Q: The target is a molybdopterin synthase sulfur carrier subunit from Scleractinia, possibly a single domain of it: MEHVNNDSSEQVEVTVLFFAKSRELSEQRSAEIFIGKQLTGKDLISNIINNFPSLSGIQDSLVIAVNQNYIERDSLINFRGGEEVAVIPPISGG

The starting binder is a nanobody: QVQLQESGGGLVQAGGSLRLSCAASGNSYLLIYMGWYRQAPGKEREFVAAIIDDEFTIYADSVKGRFTISRDNAKNTVYLQMNSLKPEDTAVYYCASNFGDYWGQGTQVTVSS

The two are predicted to dock like this:
Amino acid sequence: MEHVNNDSSEQVEVTVLFFAKSRELSEQRSAEIFIGKQLTGKDLISNIINNFPSLSGIQDSLVIAVNQNYIERDSLINFRGGEEVAVIPPISGG
Amino acid sequence: QVQLQESGGGLVQAGGSLRLSCAASGNSYLLIYMGWYRQAPGKEREFVAAIIDDEFTIYADSVKGRFTISRDNAKNTVYLQMNSLKPEDTAVYYCASNFGDYWGQGTQVTVSS
């Protein structure tokens, strides 16, 4: 009988929304990924890049929002599953 | 090039409302993402709100539910409706394009208790 719920590797599904260059590089408007339940904004960005390596060249410029809340890279975020994670790179001039 | 001019700041009592406007001109490509930042005395400039692709908005947690960003593309104007104002909202508010690549000169908002 296993009932110890100490699984720190447990993951939840979230929806990633791609904007601008991230939409172009990922070739899609949205995707579902699995991530840990507690991440910093920096860790969230790393998870996104691991799932979508084509974004690696823009990772330092990304703006991230979770359920339309702006996320600072050092903020700690608790995920329940079903959140929308917006990936928004600034627009490049020319 | 982008030019941004804020207006609508002023003195307001706690619990009150203000509507900020930002008249924007210049390269329309650089005006697709518009937003507001603010800076209180002795603090760093912080994100307030942005509007993305005309329909998608994001907010700082401290203002979500109280502030609403919108735009009128016919007037090239972005608005920040600020309701339920608190003394902590006192700051210079800056209109920004493209997450801070271009800035206006700022408009002072002062919320008295």

Where do they meet?

A: Numbering runs sequentially along each chain, with no antibody scheme. The binder's CDR2 lays Ile52, Phe56 and Ile58 over a hydrophobic sheet formed by target Leu17, Phe19, Ala65, Ala86 and Ile88, while its Tyr59 pairs backbone to backbone with target Gln68 and Tyr70. CDR1 and CDR3 meet the target loop carrying Pro90 and Ile91. These structures and every shift in binding are computed, with no experimental confirmation.

Q: What does Phe56→Ile do in the binder's CDR2?

A: It is predicted to be strongly deleterious. Phe56 rests against target Leu17, Phe19, Gln68 and Ala86, whereas the mutant has no reliable placement. A smaller, branched side chain probably cannot cover this broad patch. The starting design remains the running best.

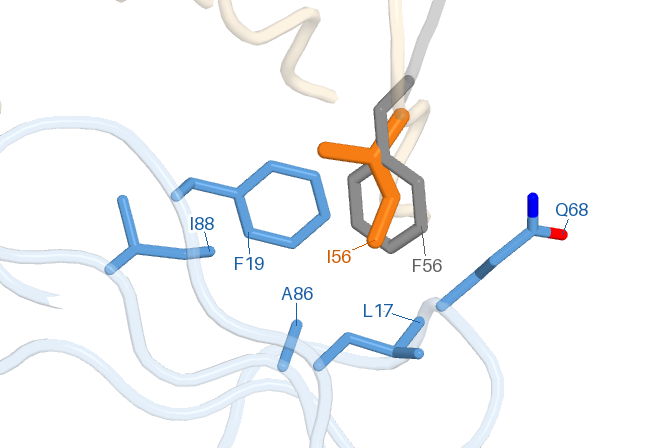
Phe56→Ile near target Leu17, Phe19 and Ala86, with the old side chain gray, the new one orange and target residues blue. The close-ups each come from a single predicted structure, whose polar contacts are dashed; a bond that most other predictions lack is treated as absent in the text.

Q: And Asp54→Gly/Phe56→Tyr, both in CDR2?

A: This variant is predicted to bind more tightly and becomes the running best. Tyr56 keeps the ring's contacts and adds a hydrogen bond to target Glu84, while position 54 has no stable contact before or after. A hydroxyl reaching the polar rim of a hydrophobic patch is a plausible benefit, though this step does not separate the mutations.

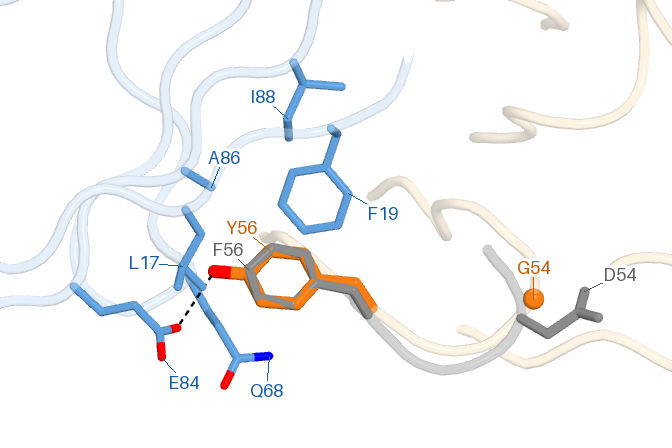
Asp54→Gly/Phe56→Tyr with target Leu17, Phe19 and Glu84.

Q: What about adding Leu31→Tyr/Asp53→Glu?

A: Predicted affinity is higher, and both mutations carry forward. In CDR2, Asp53 only grazes target Phe19. The longer Glu53 lies against it, hydrogen-bonds to the backbone of target Ala20 and forms a salt bridge with Arg23 on a target helix. In CDR1, position 31 makes no lasting contact either way, but neighboring Ile32 now meets target Ile91. Glutamate's extra reach may explain the gain, although an indirect contribution from Tyr31 is possible.

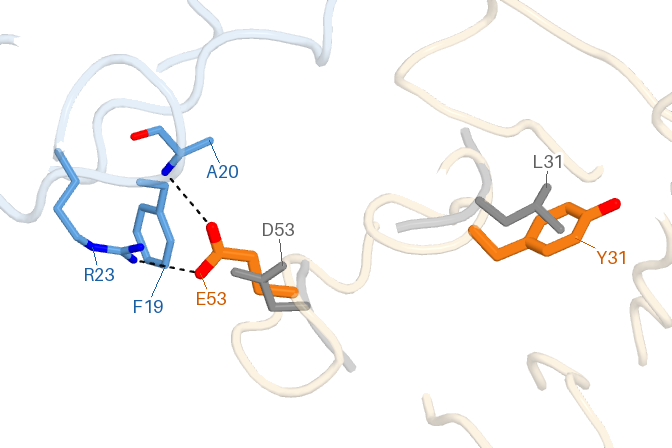
Leu31→Tyr/Asp53→Glu with target Phe19, Ala20 and Arg23.

Q: How does Ile58→Tyr/Phe99→Leu fare?

A: It is predicted to bind far worse and is dropped. Binder Ile58 normally fits against target Ala65, Gln68 and Ile88, and CDR3's Phe99 against target Val63, Ile88 and Pro90. No convincing complex emerges for the variant. Tyrosine may crowd the first spot, or leucine may underfill the second.

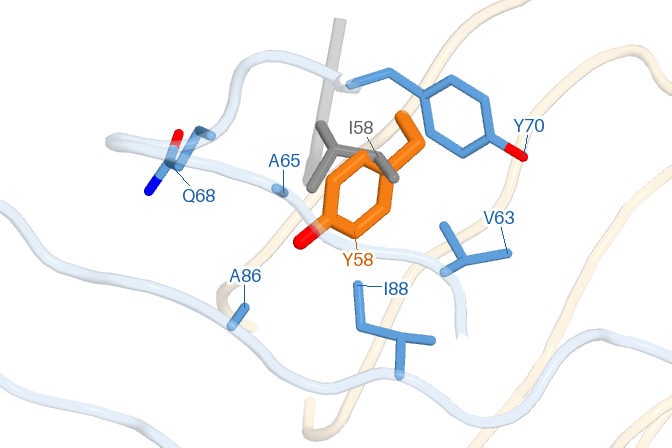
Ile58→Tyr among target Ala65, Gln68 and Ile88.

Q: What happens with Tyr29→Asn/Tyr56→Trp?

A: Predicted affinity is much lower, so the running best stands. Trp56 still touches target Leu17, Phe19 and Gln68, but loses Ala86 and the hydrogen bond to Glu84. In CDR1, Tyr29 lies against target Ile91 and Gly93, whereas Asn29 merely brushes Ile91 and Ser92, though binder Leu30 gains contact with Ile91. Either a poorly fitting indole or the missing CDR1 ring could be responsible.

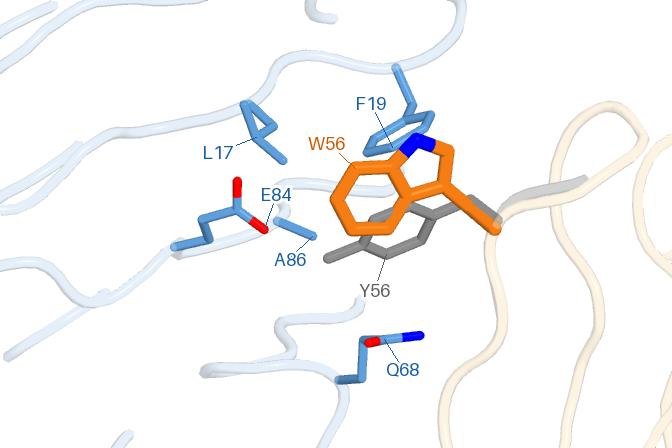
Tyr56→Trp beside target Phe19, Glu84 and Ala86.

Q: And Ile52→Phe by itself?

A: It is predicted to be neutral, and Ile52 stays. Both side chains contact target Phe19 and Ile88, suggesting room for either hydrophobic shape. Elsewhere, binder Ile58 gains target Tyr70, while binder Tyr33 loses its contact with target Pro90 and its hydrogen bond to the Pro89 backbone.

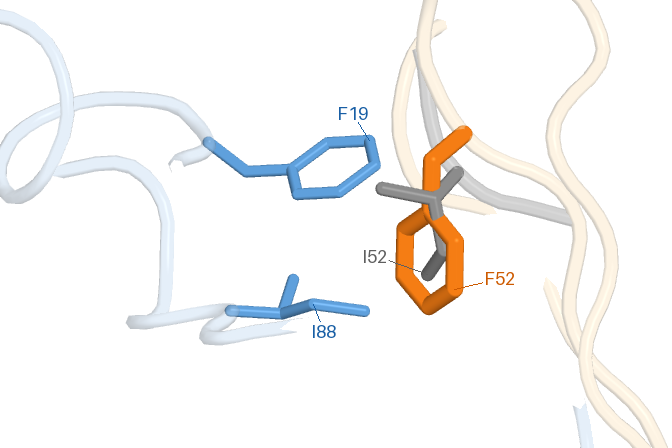
Ile52→Phe with target Phe19 and Ile88.

Q: What comes of Ile52→Trp/Tyr56→Met?

A: The pair is predicted to bind much more weakly and is not kept. The original residues share target Phe19 and cover the sheet around it, but the variant cannot be placed with confidence. Tryptophan may be too bulky at 52, and flexible methionine may be a poor substitute for a flat ring at 56.

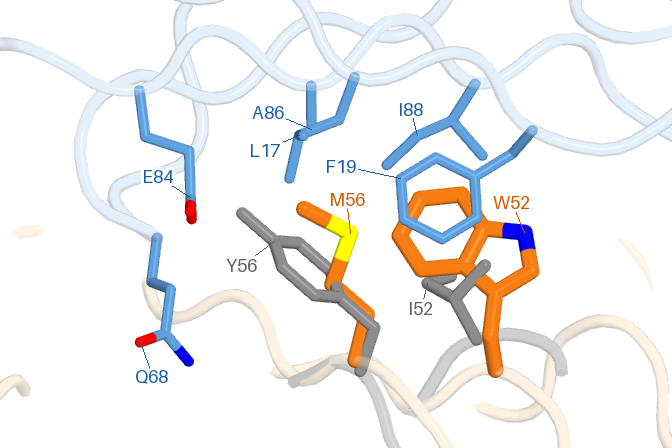
Ile52→Trp/Tyr56→Met laid onto the earlier design's pose, near target Leu17, Phe19 and Ile88.

Q: How about Tyr29→Gln/Tyr56→Ser?

A: This step is predicted to be highly deleterious, so both tyrosines stay. Gln29 loses the hold on target Ile91 and Gly93. The binder also adopts a different orientation, with Ser56 touching target Tyr70 and hydrogen-bonding to its backbone. That new bond comes with leaving the original patch, which suggests that one or both rings help set the binding mode.

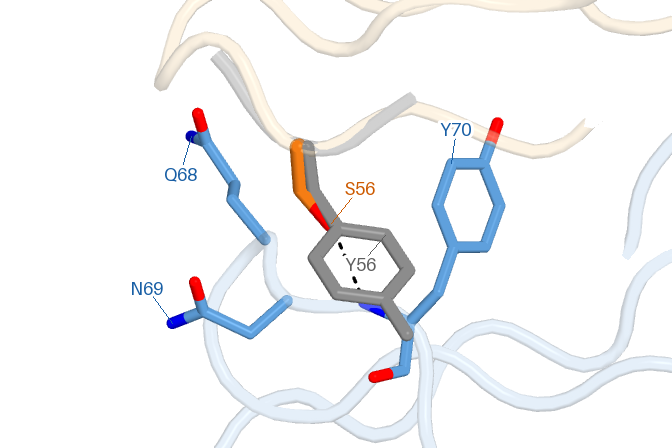
Tyr56→Ser with the old binder laid onto the new pose, beside target Gln68, Asn69 and Tyr70.

Q: What does Ile52→Gln/Asn98→Asp do?

A: It is predicted to bind much worse and is set aside. In CDR3, Asp98 keeps the contacts with target Pro90 and Ile91 and adds hydrogen bonding to Ser92. Gln52 still meets target Phe19 and Ile88, but binder Glu53 loses target Phe19 and Ala20, and binder Tyr56 loses its bond to target Glu84. A polar amide on the hydrophobic sheet may unsettle CDR2, although Asp98's own effect is unknown.

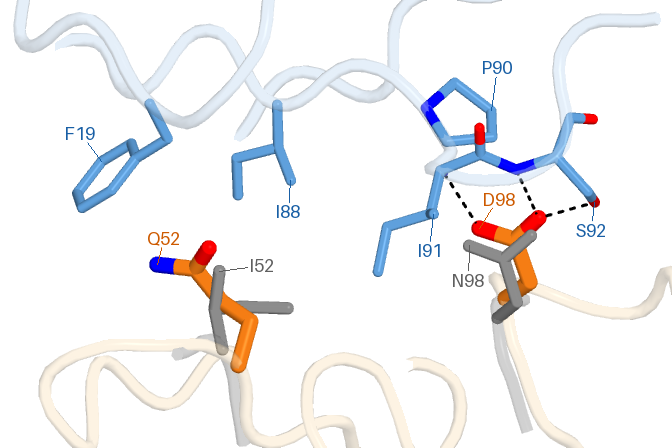
Ile52→Gln/Asn98→Asp with target Phe19, Ile88, Ile91 and Ser92.

Q: And Tyr56→Asn alone?

A: Predicted affinity is far lower, and Tyr56 is retained. Tyrosine spans target Leu17, Phe19 and Ala86 and reaches Glu84, while asparagine yields no dependable binding geometry. The ability to hydrogen-bond apparently cannot replace the ring's length and nonpolar surface.

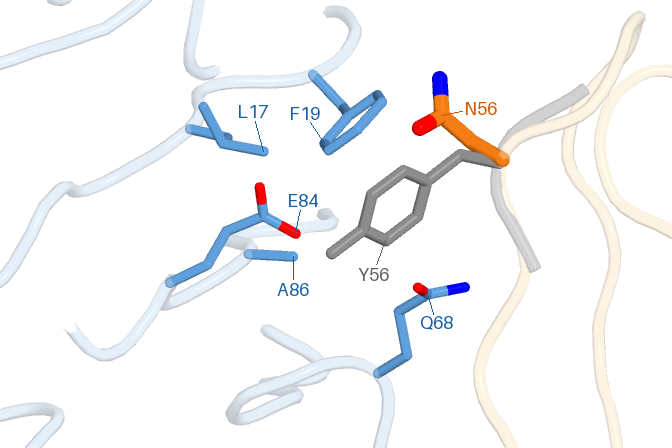
Tyr56→Asn laid onto the earlier design's pose, near target Leu17, Phe19 and Glu84.

Q: What about the combination Tyr56→Asn/Phe99→Leu?

A: It too is predicted to bind far more weakly than the running best and is discarded. It removes the rings facing target Phe19 and Val63, and again no clear complex forms in the prediction. Asn56 is damaging enough alone, so this says little about Leu99.

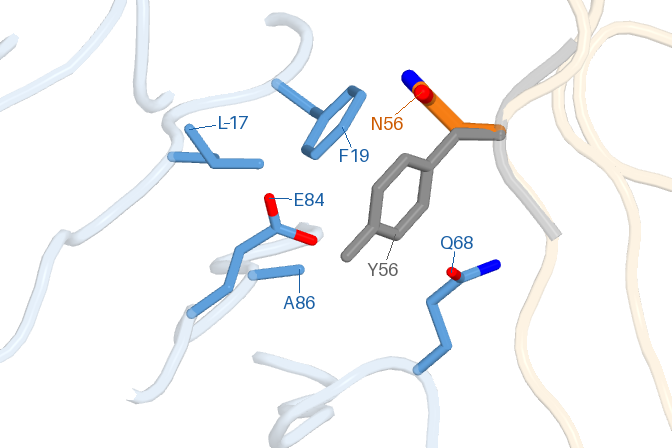
Tyr56→Asn from the double mutant, laid onto the earlier design's pose beside target Phe19, Gln68 and Ala86.

Q: How does Glu53→Leu/Ile58→Tyr turn out?

A: It is predicted to be severely deleterious, leaving the running best unchanged. The variant's placement is uncertain, but leucine cannot reproduce glutamate's side-chain bonds to target Ala20 and Arg23. Tyr58 may also be too large for the space by target Ala65 and Ile88. Either could account for the loss.

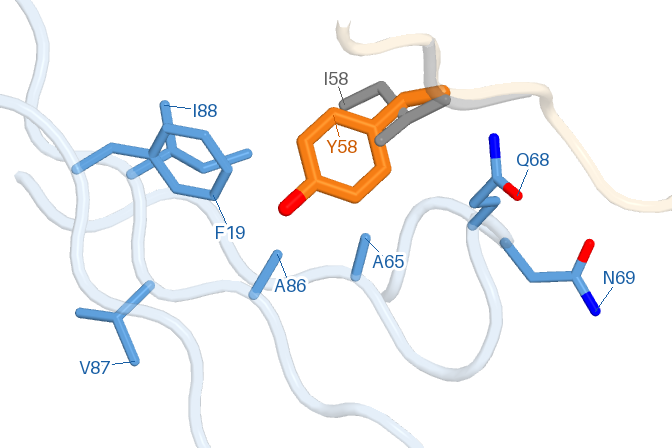
Ile58→Tyr laid onto the earlier design's pose, among target Ala65, Gln68 and Ile88.

Q: And Tyr56→Phe/Ile58→Thr?

A: The variant is predicted to bind far worse and is not carried forward. It has no trustworthy bound arrangement. Phe56 lacks the hydroxyl that reaches target Glu84, but it fits in the starting design. Suspicion therefore leans toward Thr58, which offers target Ala65 and Ile88 a smaller, more polar surface than isoleucine.

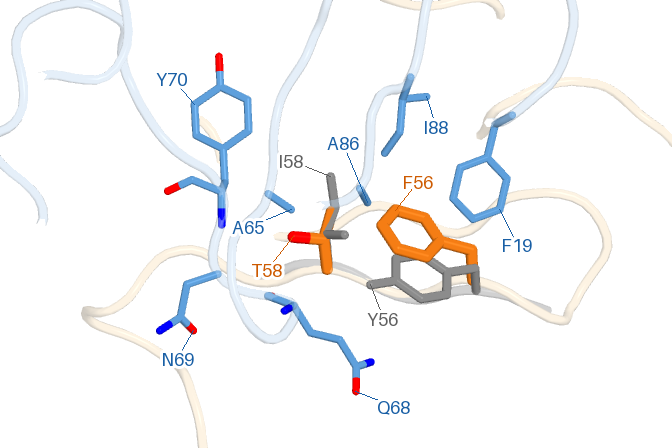
Tyr56→Phe/Ile58→Thr laid onto the earlier design's pose, near target Phe19, Ala65 and Ile88.

Q: What does Tyr33→Ile do in CDR1?

A: It is predicted to be beneficial and joins the running best. Tyr33 contacts target Ile88, Pro90 and Ile91 and hydrogen-bonds to the Pro89 backbone. Ile33 keeps only target Ile91, and binder Glu53 also loses its contact with target Phe19. A compact hydrophobic residue may sit more comfortably here, but the contacts do not explain the gain.

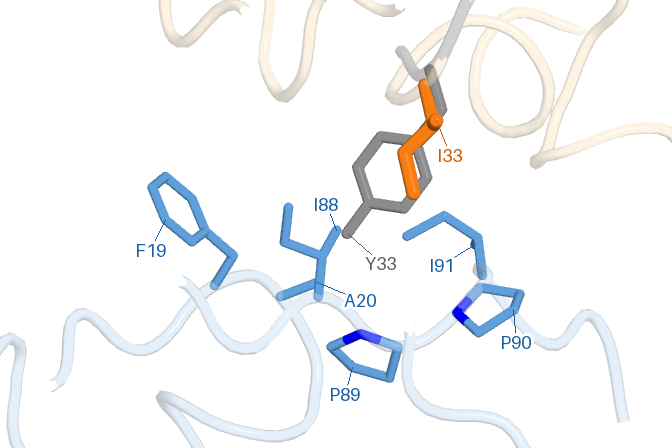
Tyr33→Ile beside target Ile88, Pro89, Pro90 and Ile91.

Q: What follows from Ile52→Lys/Ile58→Leu?

A: Predicted affinity is much lower, so both isoleucines remain. They normally flank target Ile88, and the variant finds no well-defined position. Burying lysine's charge there could be costly, and leucine's different branching might fit poorly against target Ala65.

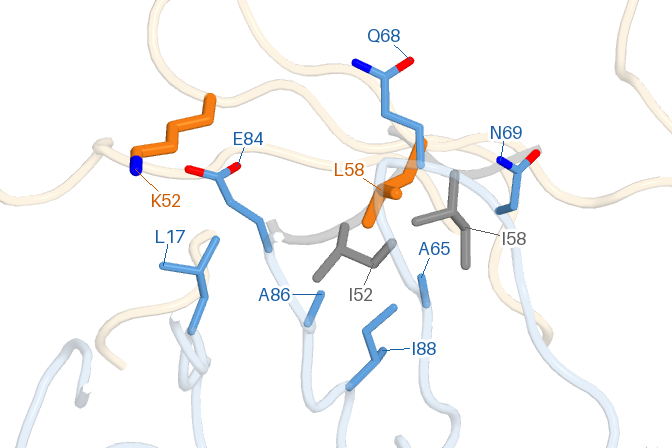
Ile52→Lys/Ile58→Leu with target Ala65, Gln68 and Ile88.

Q: And Tyr56→Met on its own?

A: It is predicted to bind much more weakly and is rejected. In the running best, Tyr56 covers target Leu17, Phe19, Gln68 and Ala86. Met56 reaches only Phe19, although binder Tyr29 gains a hydrogen bond to the backbone of target Gly93. Hydrophobicity alone seems insufficient without the ring's shape.

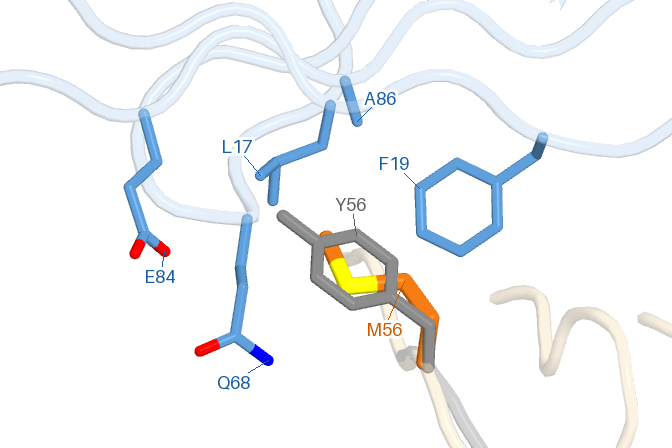
Tyr56→Met near target Leu17, Phe19, Gln68 and Ala86.

Q: How about Ile32→Asp/Tyr56→Phe?

A: This step is predicted to be neutral, so the running best holds. Phe56 covers the same target residues as Tyr56, whose bond to target Glu84 is already absent in this background. That suggests the ring matters more than the hydroxyl. Asp32 only skims target Ile91 and binder Tyr29 loses target Gly93, but binder Leu30 picks up Ile91, perhaps compensating.

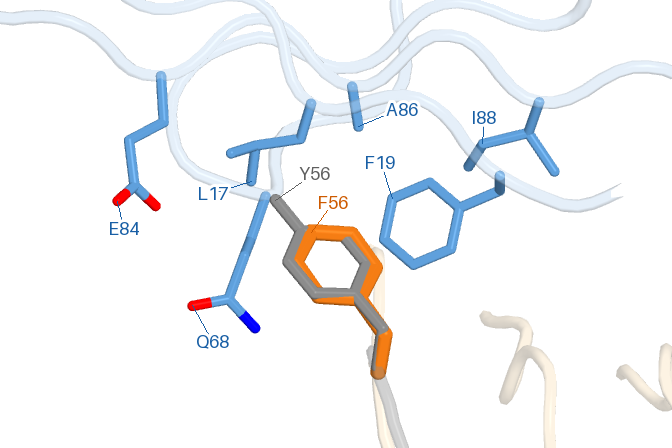
Tyr56→Phe with target Leu17, Phe19, Glu84 and Ala86.

Q: Which design is best overall?

A: The one carrying Leu31→Tyr/Tyr33→Ile/Asp53→Glu/Asp54→Gly/Phe56→Tyr. It is predicted to bind far better than the start, with a confidently modeled interface: QVQLQESGGGLVQAGGSLRLSCAASGNSYLYIIMGWYRQAPGKEREFVAAIIEGEYTIYADSVKGRFTISRDNAKNTVYLQMNSLKPEDTAVYYCASNFGDYWGQGTQVTVSS

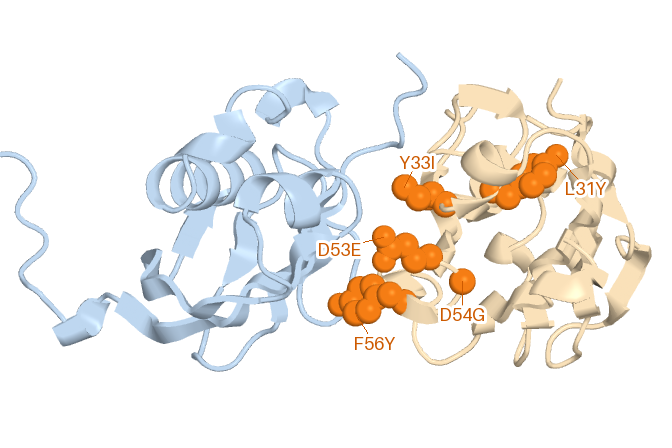
The whole final complex, with the target pale blue, the binder pale orange and side chains that differ from the start as orange spheres.

Q: What does this target want from a binder?

A: The predictions favor close hydrophobic coverage of its sheet. The clearest preference is for tyrosine or phenylalanine at binder position 56, over target Leu17, Phe19 and Ala86. Position 52 accepts isoleucine or phenylalanine. Ile58 and Phe99 appear worth keeping, though their replacements occur only in pairs.

Around that core, the favored design has Glu53 reaching target Ala20 and Arg23, Thr57 and Tyr59 hydrogen-bonding along the target's Gln68 to Tyr70 loop, and framework Phe47 and Lys64 resting on that same loop. Binder Tyr29, Ile32, Ile33 and Asn98 gather around target Ile91, with isoleucine preferred to tyrosine at 33.

The predictions argue against nonaromatic residues at 56. Less directly, because the evidence comes from paired mutations, they also disfavor tryptophan at 52 or 56, polar or charged residues at 52, and changes of size or branching at 58.